Mutating a minibinder against a Nitrosomonas sulfurtransferase

The target was a rhodanese-related sulfurtransferase from Nitrosomonas.

Target sequence: MKKYLYALLCLFLPAVSAIATENTAPAEVMGAVTVDTAVAKRLYDQGNIFIDVRNLEYFNYEHIRGAKHLDVNSELFTAGDLNILAEKDQGVVFYCNGIHCLGSSKASKKAAEWGWFKIYYYREGFPKWKEAGYPTASFEYPESVAH

Starting minibinder: SEERARREEELIRELKKFAEDYKDIENPDIRRAVERFANDLKEAESIQDAAKALQKFAAAVFLAELDSDEDVDEEIEELFRERHELARKFFELL

Here is the predicted structure of the unmutated complex.
Amino acid sequence: MKKYLYALLCLFLPAVSAIATENTAPAEVMGAVTVDTAVAKRLYDQGNIFIDVRNLEYFNYEHIRGAKHLDVNSELFTAGDLNILAEKDQGVVFYCNGIHCLGSSKASKKAAEWGWFKIYYYREGFPKWKEAGYPTASFEYPESVAH
Amino acid sequence: SEERARREEELIRELKKFAEDYKDIENPDIRRAVERFANDLKEAESIQDAAKALQKFAAAVFLAELDSDEDVDEEIEELFRERHELARKFFELL
């Protein structure tokens, strides 16, 4: 009974987990601390540096207010360019478009490899920030997102 | 490989020393996190278990610092740096 239950769970869980893992961002990143939206807001209020790692079009349309932009998939995502935005001993929060976006985990891993040691991986990202009603900004529609 | 297994054993040894070095840290929340980390390392059966232990420890320390005022003393700052250097060693093994 127990062996068949574990085998059935493993067959279902690995297949579903593999699909979900490939289509959802990892829950943890070595060298970073995963934070939810409530903790991300506390980090924001404490003045930690938020970095939007999405493509520029998403950032221009709407982003976390005060966030800096550095597209993780661009040639500009280097240790040198990140260091312009944040010192290695500053708290940095990487975010993208939530649990189906791999960009924030990729950015967190790269920053950890490069020597940033206060990295917060904001996995739920912009959709949950906006849903919570937290501050946003827009370069395309600055009047529509002023709160 | 034999070289990989040796590197894994050395990393686990370094993690245990790291936990021992901070076992008497003054901050009680961080001290409890160090104790849990040491116990997790004692029970670890793989390098993946050790990696999970380090991540759980890091989260506990960051949350303790998030809840404190702005006083990150020199000892806690060094703890963050040492934890990070150990985390980087996992990038070669995982």
């Amino acid at each position: 009974m127990k062996k068949y239950l574990y085998a059935l769970l493993c067959l279902f869980l690995p297949a579903v987990s593999a699909i979900a893992t490939e289509n959802t961002a990892p829950a943890e990143v070595m060298g970073a601390v995963t934070v939810d939206t409530a903790v991300a807001k506390r980090l924001y209020d404490q003045g930690n540096i938020f970095i939007d790692v999405r493509n520029l079009e998403y950032f221009n349309y709407e982003h976390i207010r005060g966030a800096k932009h550095l597209d993780v998939n661009s040639e500009l995502f280097t240790a040198g360019d990140l260091n312009i935005l944040a010192e290695k001993d500053q708290g940095v929060v990487f975010y993208c478009n939530g649990i189906h976006c791999l960009g924030s985990s990729k950015a967190s891993k790269k920053a950890a490899e490069w020597g940033w040691f206060k990295i917060y991986y904001y996995r739920e990202g912009f959709p949950k920030w906006k849903e919570a009603g937290y501050p946003t900004a827009s370069f395309e529609y600055p009047e529509s997102v002023a709160h | 490989s034999e070289e990989r297994a040796r590197r894994e054993e050395e990393l686990i040894r370094e993690l245990k020393k790291f936990a021992e070095d901070y076992k008497d840290i003054e901050n009680p929340d961080i001290r409890r996190a160090v104790e849990r980390f040491a116990n997790d390392l004692k029970e670890a059966e793989s390098i993946q278990d050790a990696a999970k232990a380090l991540q759980k420890f890091a989260a506990a320390v960051f949350l303790a610092e998030l809840d404190s005022d702005e006083d990150v003393d020199e000892e806690i700052e060094e703890l963050f740096r040492e934890r990070h250097e150990l985390a980087r060693k996992f990038f070669e093994l995982l």

Every structure and every verdict on binding below was computed, not measured.

In the first trial, R88Q, applied to the starting design, yielded a looser predicted binder. Arg88, on the binder's fourth helix, had made a hydrogen bond to the backbone of the target's Glu113, and glutamine kept it. Elsewhere, the binder's Gln55 lost its bond to the backbone of the target's Gly31. Arginine's length, or its positive charge beside an acidic residue, may have offered something that the hydrogen bond alone did not. The starting design remained the baseline.

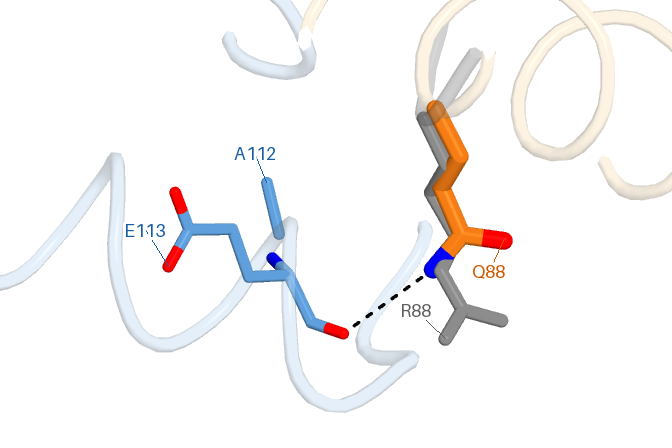
R88Q beside the target's Ala112 and Glu113, with the old side chain in gray, the new one in orange and target residues in blue. Here and below, any dashes link polar atoms that lie close in one sampled model; some don't hold up in repeat predictions, and the text doesn't count them.

Introduced at the same position, R88G also compromised the predicted affinity. Glycine has no side chain to reach the target's Glu113, and it made no lasting contact with the target at all. It also tends to destabilize helices, which may have added to the cost. Arg88 stayed.

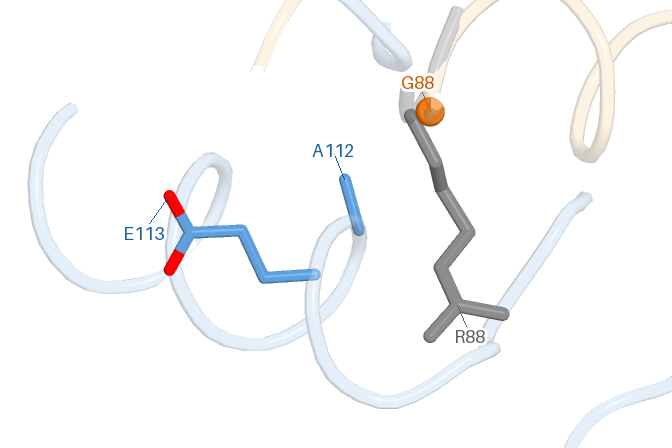
R88G near the target's Ala112 and Glu113.

When the binder took on Q55K, R83F, A87G and F91Y together, the result was a large loss of predicted binding. In the baseline, Gln55 on the third helix hydrogen-bonded to the backbone of the target's Val29, Gly31 and Ala32, and Arg83 to that of Phe117. The binder's Ala87 and Phe91 lay against the target's Met30, with Phe91 also reaching Ala112 and Glu113. The variant could not be placed reliably on the target, so there were no new contacts to read. Lysine cannot both donate and accept hydrogen bonds as glutamine does, but no single mutation could be blamed, and all were dropped.

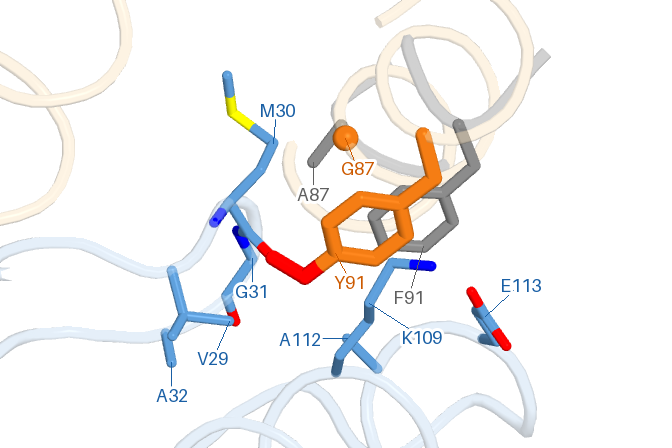
F91Y and A87G with the target's Val29 to Ala32, Lys109, Ala112 and Glu113.

The combination of A59E, R83A, A87V and K89E yielded a much looser binder in the predictions. Ala59 had only grazed the target's Val33. Glutamate packed against it, but brought a negative charge close to the target's Glu28. Alanine at position 83 gave up the bond to the target's Phe117, valine at 87 stayed on Met30, and position 89 had no stable contact before or after. The binder's Ala51 gained some packing on Met30. Charge repulsion was a plausible culprit, though this trial did not isolate it. The baseline stood.

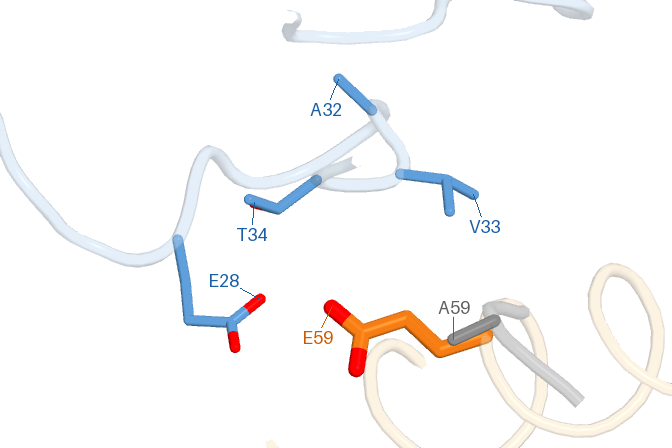
A59E with the target's Glu28, Ala32, Val33 and Thr34.

Introduced alone, R81Q gave a predicted affinity that was badly compromised. Arg81, on the fourth helix, had rested on the target's Phe117, and glutamine rested there too, so the contacts did not explain the drop. One possibility was that arginine's flat, positively charged tip suited the aromatic ring better than a neutral amide did. The mutation was discarded.

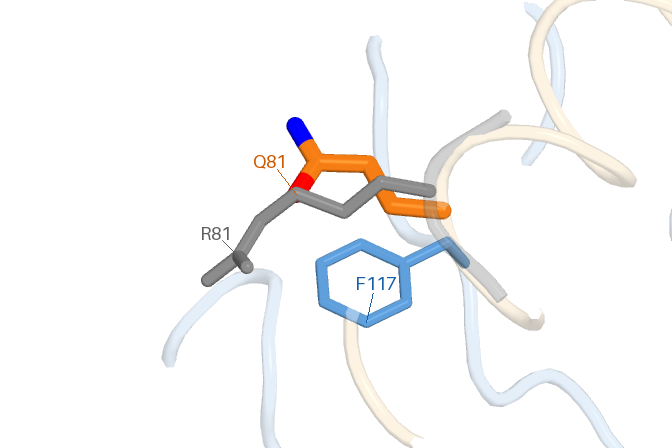
R81Q beside the target's Phe117.

With A51V, L66M, R88H and F91R in the binder, the computed result was a large loss of binding. Ala51 had just brushed the target's Met30, and Leu66, on the third helix, had packed against Val39 and Arg42 on a target helix. The other mutations replaced the arginine that bonded to the target's Glu113 and put a charge where Phe91 had covered Met30. No dependable model of the complex emerged. A charge against methionine looked unfavorable, but the cause could have lain with any of these changes, and none was kept.

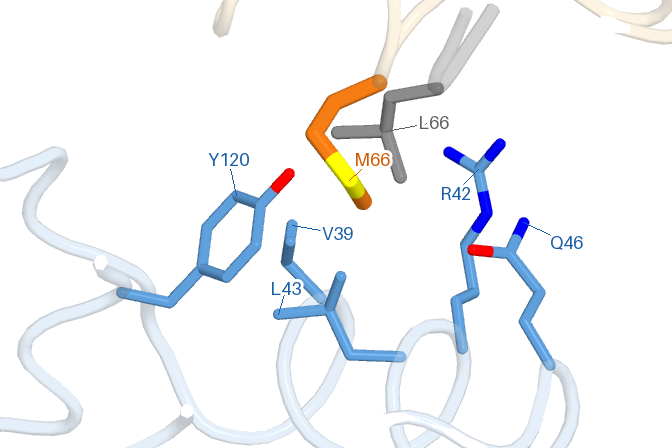
L66M among the target's Val39, Arg42, Leu43, Gln46 and Tyr120.

L66Y, applied by itself, yielded a far looser predicted binder. Where leucine had fitted against the target's Val39 and Arg42, tyrosine left the binder without a well-defined position on the target. Its long, rigid ring and polar hydroxyl may have been a poor match for a spot that accommodated a compact aliphatic side chain. Leu66 was retained.

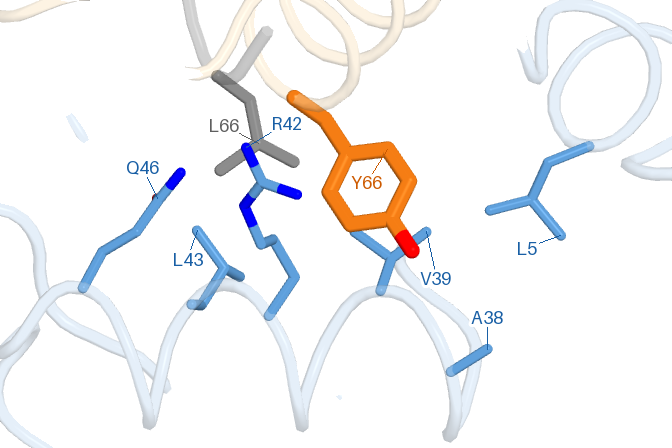
L66Y with the target's Leu5, Ala38, Val39, Arg42, Leu43 and Gln46.

Introduced together, L54I, Q55V, E77A and F80M sharply reduced the expected affinity. Leu54 had made only glancing contact with the target's Met30, while Gln55 had bonded to the backbone of the same loop. On the binder's fourth helix, Glu77 had formed a salt bridge with the target's Lys118, and Phe80 had leaned on Phe117. The variant's placement was too uncertain to show new contacts. A valine side chain cannot make glutamine's hydrogen bonds, which offered one explanation among several. The baseline was unchanged.

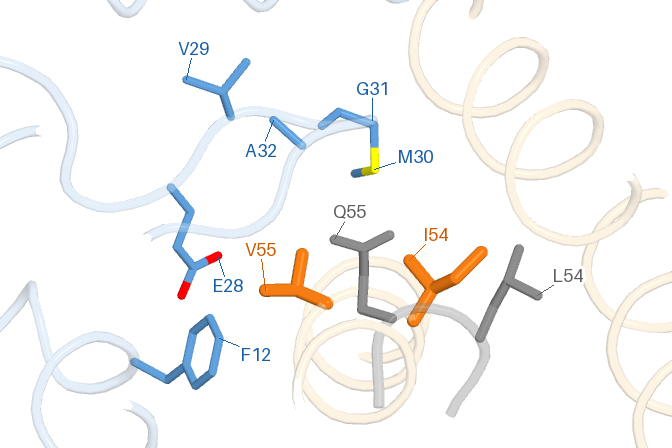
Q55V and L54I with the target's Phe12 and Glu28 to Ala32.

When the binder took on R81H, the result was a loss of predicted binding, though a smaller one than with glutamine. Histidine, like both residues before it, packed on the target's Phe117. Its ring may have replaced part of arginine's flat contact, while lacking the reach and dependable charge. That was only an inference, since the contacts did not distinguish the three. Arg81 stayed.

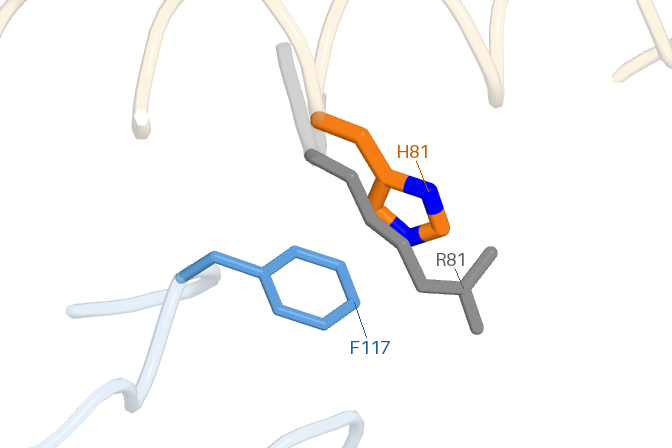
R81H beside the target's Phe117.

Q55R, A58I, F62L and L66I, all on the third helix, yielded a much looser modelled binder. Arginine at position 55 lay against the target's Glu28 and Met30 but lost glutamine's backbone bonds. Position 58 went from skimming the target's Val33 to skimming Gly31 and Ala32. Leu62 kept phenylalanine's contacts with Val33 and Tyr120 and added Lys118. Ile66 kept Val39, traded Arg42 for Leu43 and Tyr120, and bonded through its own backbone to Gln46. The whole binder shifted on the target, and its new contacts apparently did not make up for the old arrangement. The set was rejected.

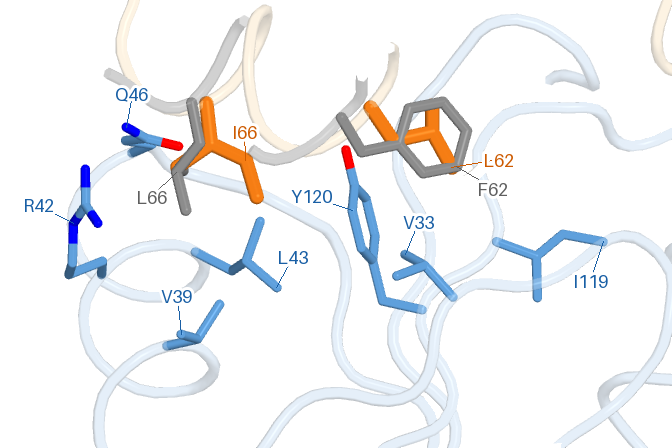
F62L and L66I with the target's Val33, Val39, Arg42, Leu43, Gln46, Ile119 and Tyr120.

Introduced into the baseline, A59L gave a severely compromised predicted affinity. Leucine made no more than the faint contact with the target's Val33 that alanine had, and the binder's Gln55, one helical turn away, lost its bond to Gly31. Those small changes hardly accounted for so large a drop. With the earlier glutamate variant, the result suggested that position 59 tolerated bulk poorly. Ala59 was kept.

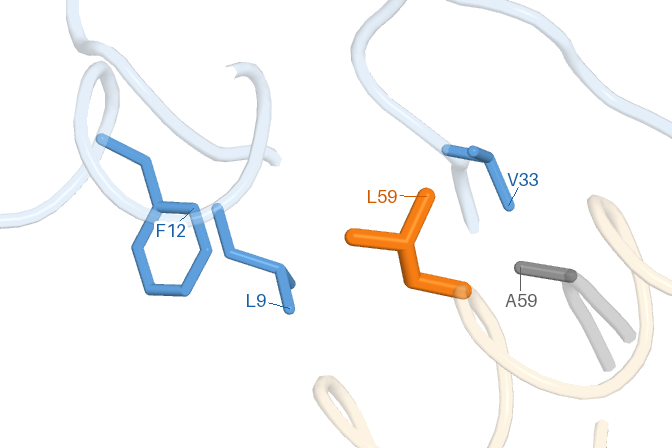
A59L with the target's Leu9, Phe12 and Val33.

Once the binder took on L66A, the result was a large computed loss of binding. The complex could no longer be modelled with any certainty, and alanine was probably too short to reach the target's Val39 and Arg42 as leucine had. Since both a smaller and a larger residue had cost heavily on their own, this site seemed to need a close fit. The starting design was still the baseline.

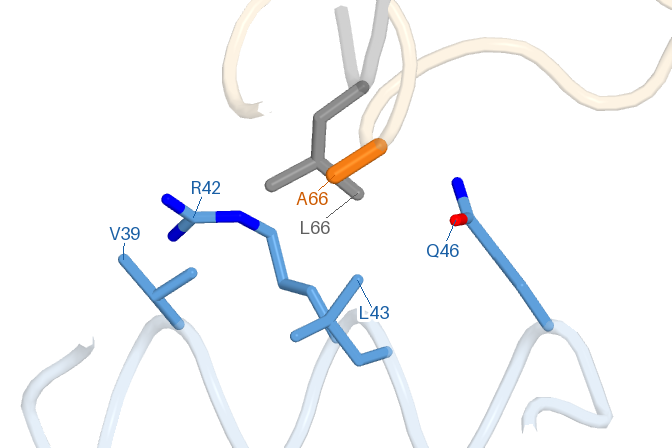
L66A with the target's Val39, Arg42, Leu43 and Gln46.

R83W, applied to this binder, yielded a tighter predicted binder of the target. Arg83, on the fourth helix, had bonded to the backbone of the target's Phe117. Tryptophan gave that up and settled against Gly31 and Ala32 in the loop carrying Met30. These small residues leave the loop's backbone accessible, and a broad indole ring could plausibly cover it well enough to outweigh the lost bond. R83W was carried forward into a new baseline.

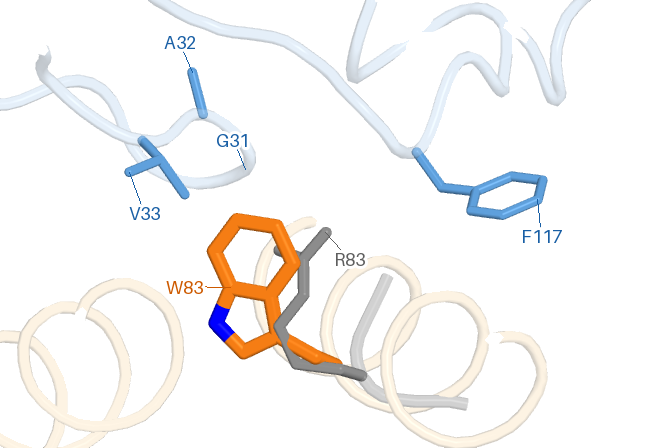
R83W with the target's Gly31, Ala32, Val33 and Phe117.

Introduced into that baseline, Q55S, A58W, L66I and W83M greatly weakened the predicted affinity. Beforehand, the binder's Gln55 had bonded to the target's Val29 and Ala32, and Ala58 had been in slight contact with Val33. Leu66 had packed on Arg42, with a backbone bond to Gln46, and Trp83 had covered Gly31 and Ala32. No trustworthy placement was found for the variant. Serine may have been too short, or the tryptophan at 58 too bulky, but the effects could not be separated. The R83W design remained the baseline.

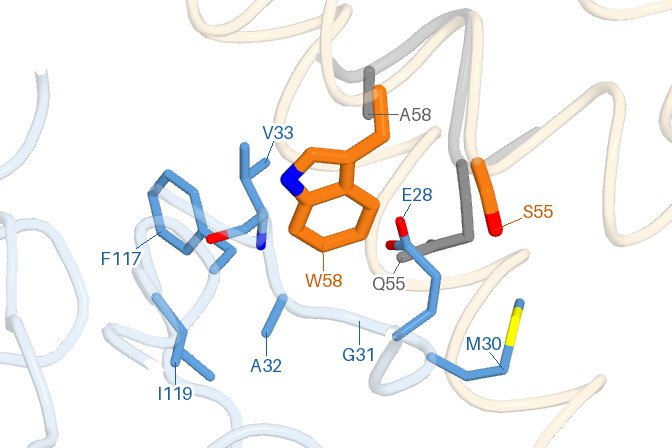
Q55S and A58W, with the variant laid onto the earlier design's pose, near the target's Glu28, Met30 to Val33, Phe117 and Ile119.

When the binder took on H84N, the result was a large improvement in predicted binding. His84, on the fourth helix, had hydrogen-bonded to the backbone of the target's Ala112 and Trp116 while packing on both of them and on Gly115 and Phe117. Asparagine kept the bonds but packed only on Gly115 and Phe117. Around it, the binder's Glu77 gained packing on the target's Lys118, Trp83 reached Val33, and Arg88 exchanged its hydrogen bond to Glu113 for packing. The smaller amide probably satisfied the same backbone groups while letting the helix seat more snugly. H84N joined R83W in the baseline.

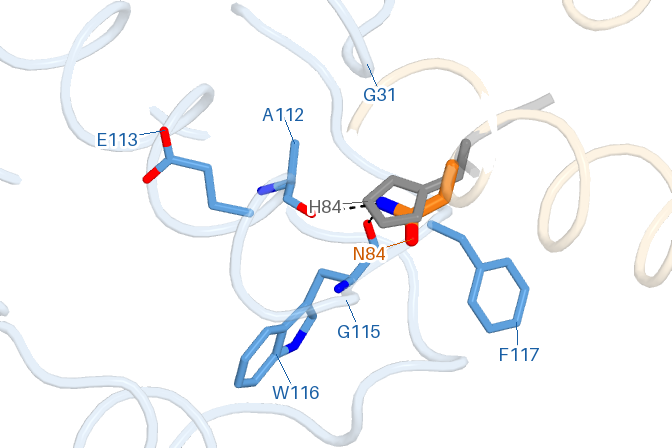
H84N with the target's Gly31, Ala112, Glu113, Gly115, Trp116 and Phe117.

F62A, L63M, E77M and F91M, applied together, yielded a tighter binder in the predictions. Phe62 had by then spread over the target's Val33, Val35, Val39, Leu43 and Tyr120. Alanine kept only Val33, but Met63 reached Val39, whereas Leu63 had made no persistent contact. Glu77 had paired with the target's Lys118 while sitting close to the like-charged Asp89. Methionine removed both the salt bridge and the repulsion, and packed on Asp89, Phe117 and Lys118. The binder's Glu65 took over the salt bridge, and Phe80 gained contact with Lys118. Met91 held on to the target's Met30 and Glu113 but let go of Lys109 and Ala112. Relief of the charge clash may have helped, though the gain belonged to the group as a whole. All four mutations were kept.

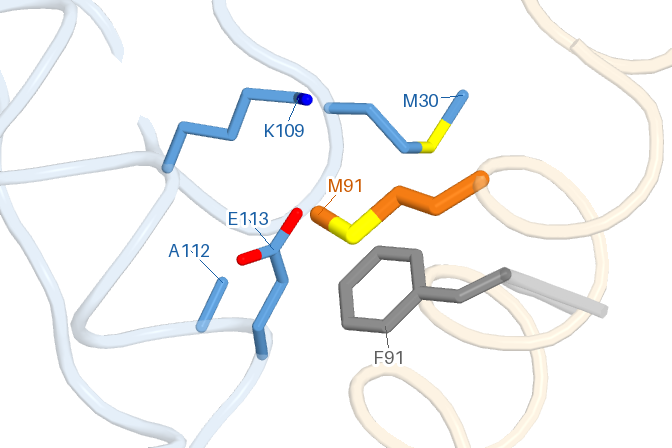
F91M with the target's Met30, Lys109, Ala112 and Glu113.

The best design therefore carried F62A, L63M, E77M, R83W, H84N and F91M. It was predicted to bind far better than the starting design, and its interface was modelled with confidence.

Best design: SEERARREEELIRELKKFAEDYKDIENPDIRRAVERFANDLKEAESIQDAAKALQKFAAAVAMAELDSDEDVDEEIMELFREWNELARKFMELL

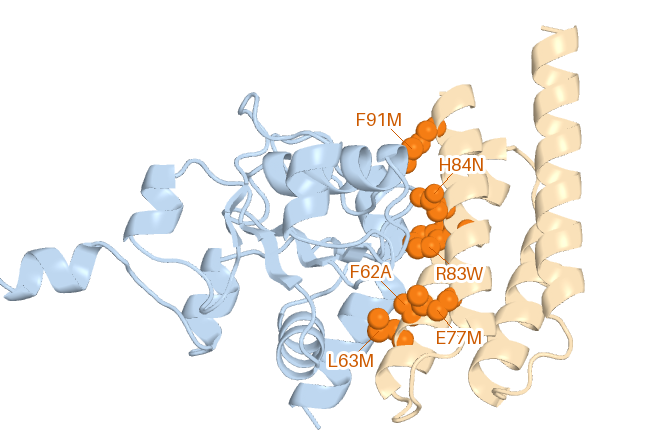
The whole final complex, with the target in pale blue, the binder in pale orange and the side chains that differ from the start as orange spheres.

Overall, the predictions favored a binder whose third and fourth helices met exposed target backbone with amides and covered the nearby surface with well-fitted side chains. Asparagine at binder position 84 bonded to the target's Ala112 and Trp116, and glutamine at 55 to Val29, Gly31 and Ala32, although Gln55 was only ever replaced alongside other mutations. Tryptophan at 83 suited the target's Gly31 to Val33 stretch, while the binder's Ala87, Phe90 and Met91 gave Met30 nonpolar company.

The predictions also favored arginine at 81, lying with Phe80 against the target's Phe117, arginine at 88 beside Glu113, and leucine at 66 against the helix bearing Arg42. The binder's Glu65 and Asp67 paired with the target's Lys118 and Arg42, while Ala62, Met63 and Met77 were supported only as part of a set. The predictions argued against a much smaller or larger residue at 66, bulk at 59, and shorter replacements for Arg81 or Arg88. More tentatively, they argued against acidic side chains close to the target's Glu28 or Asp89.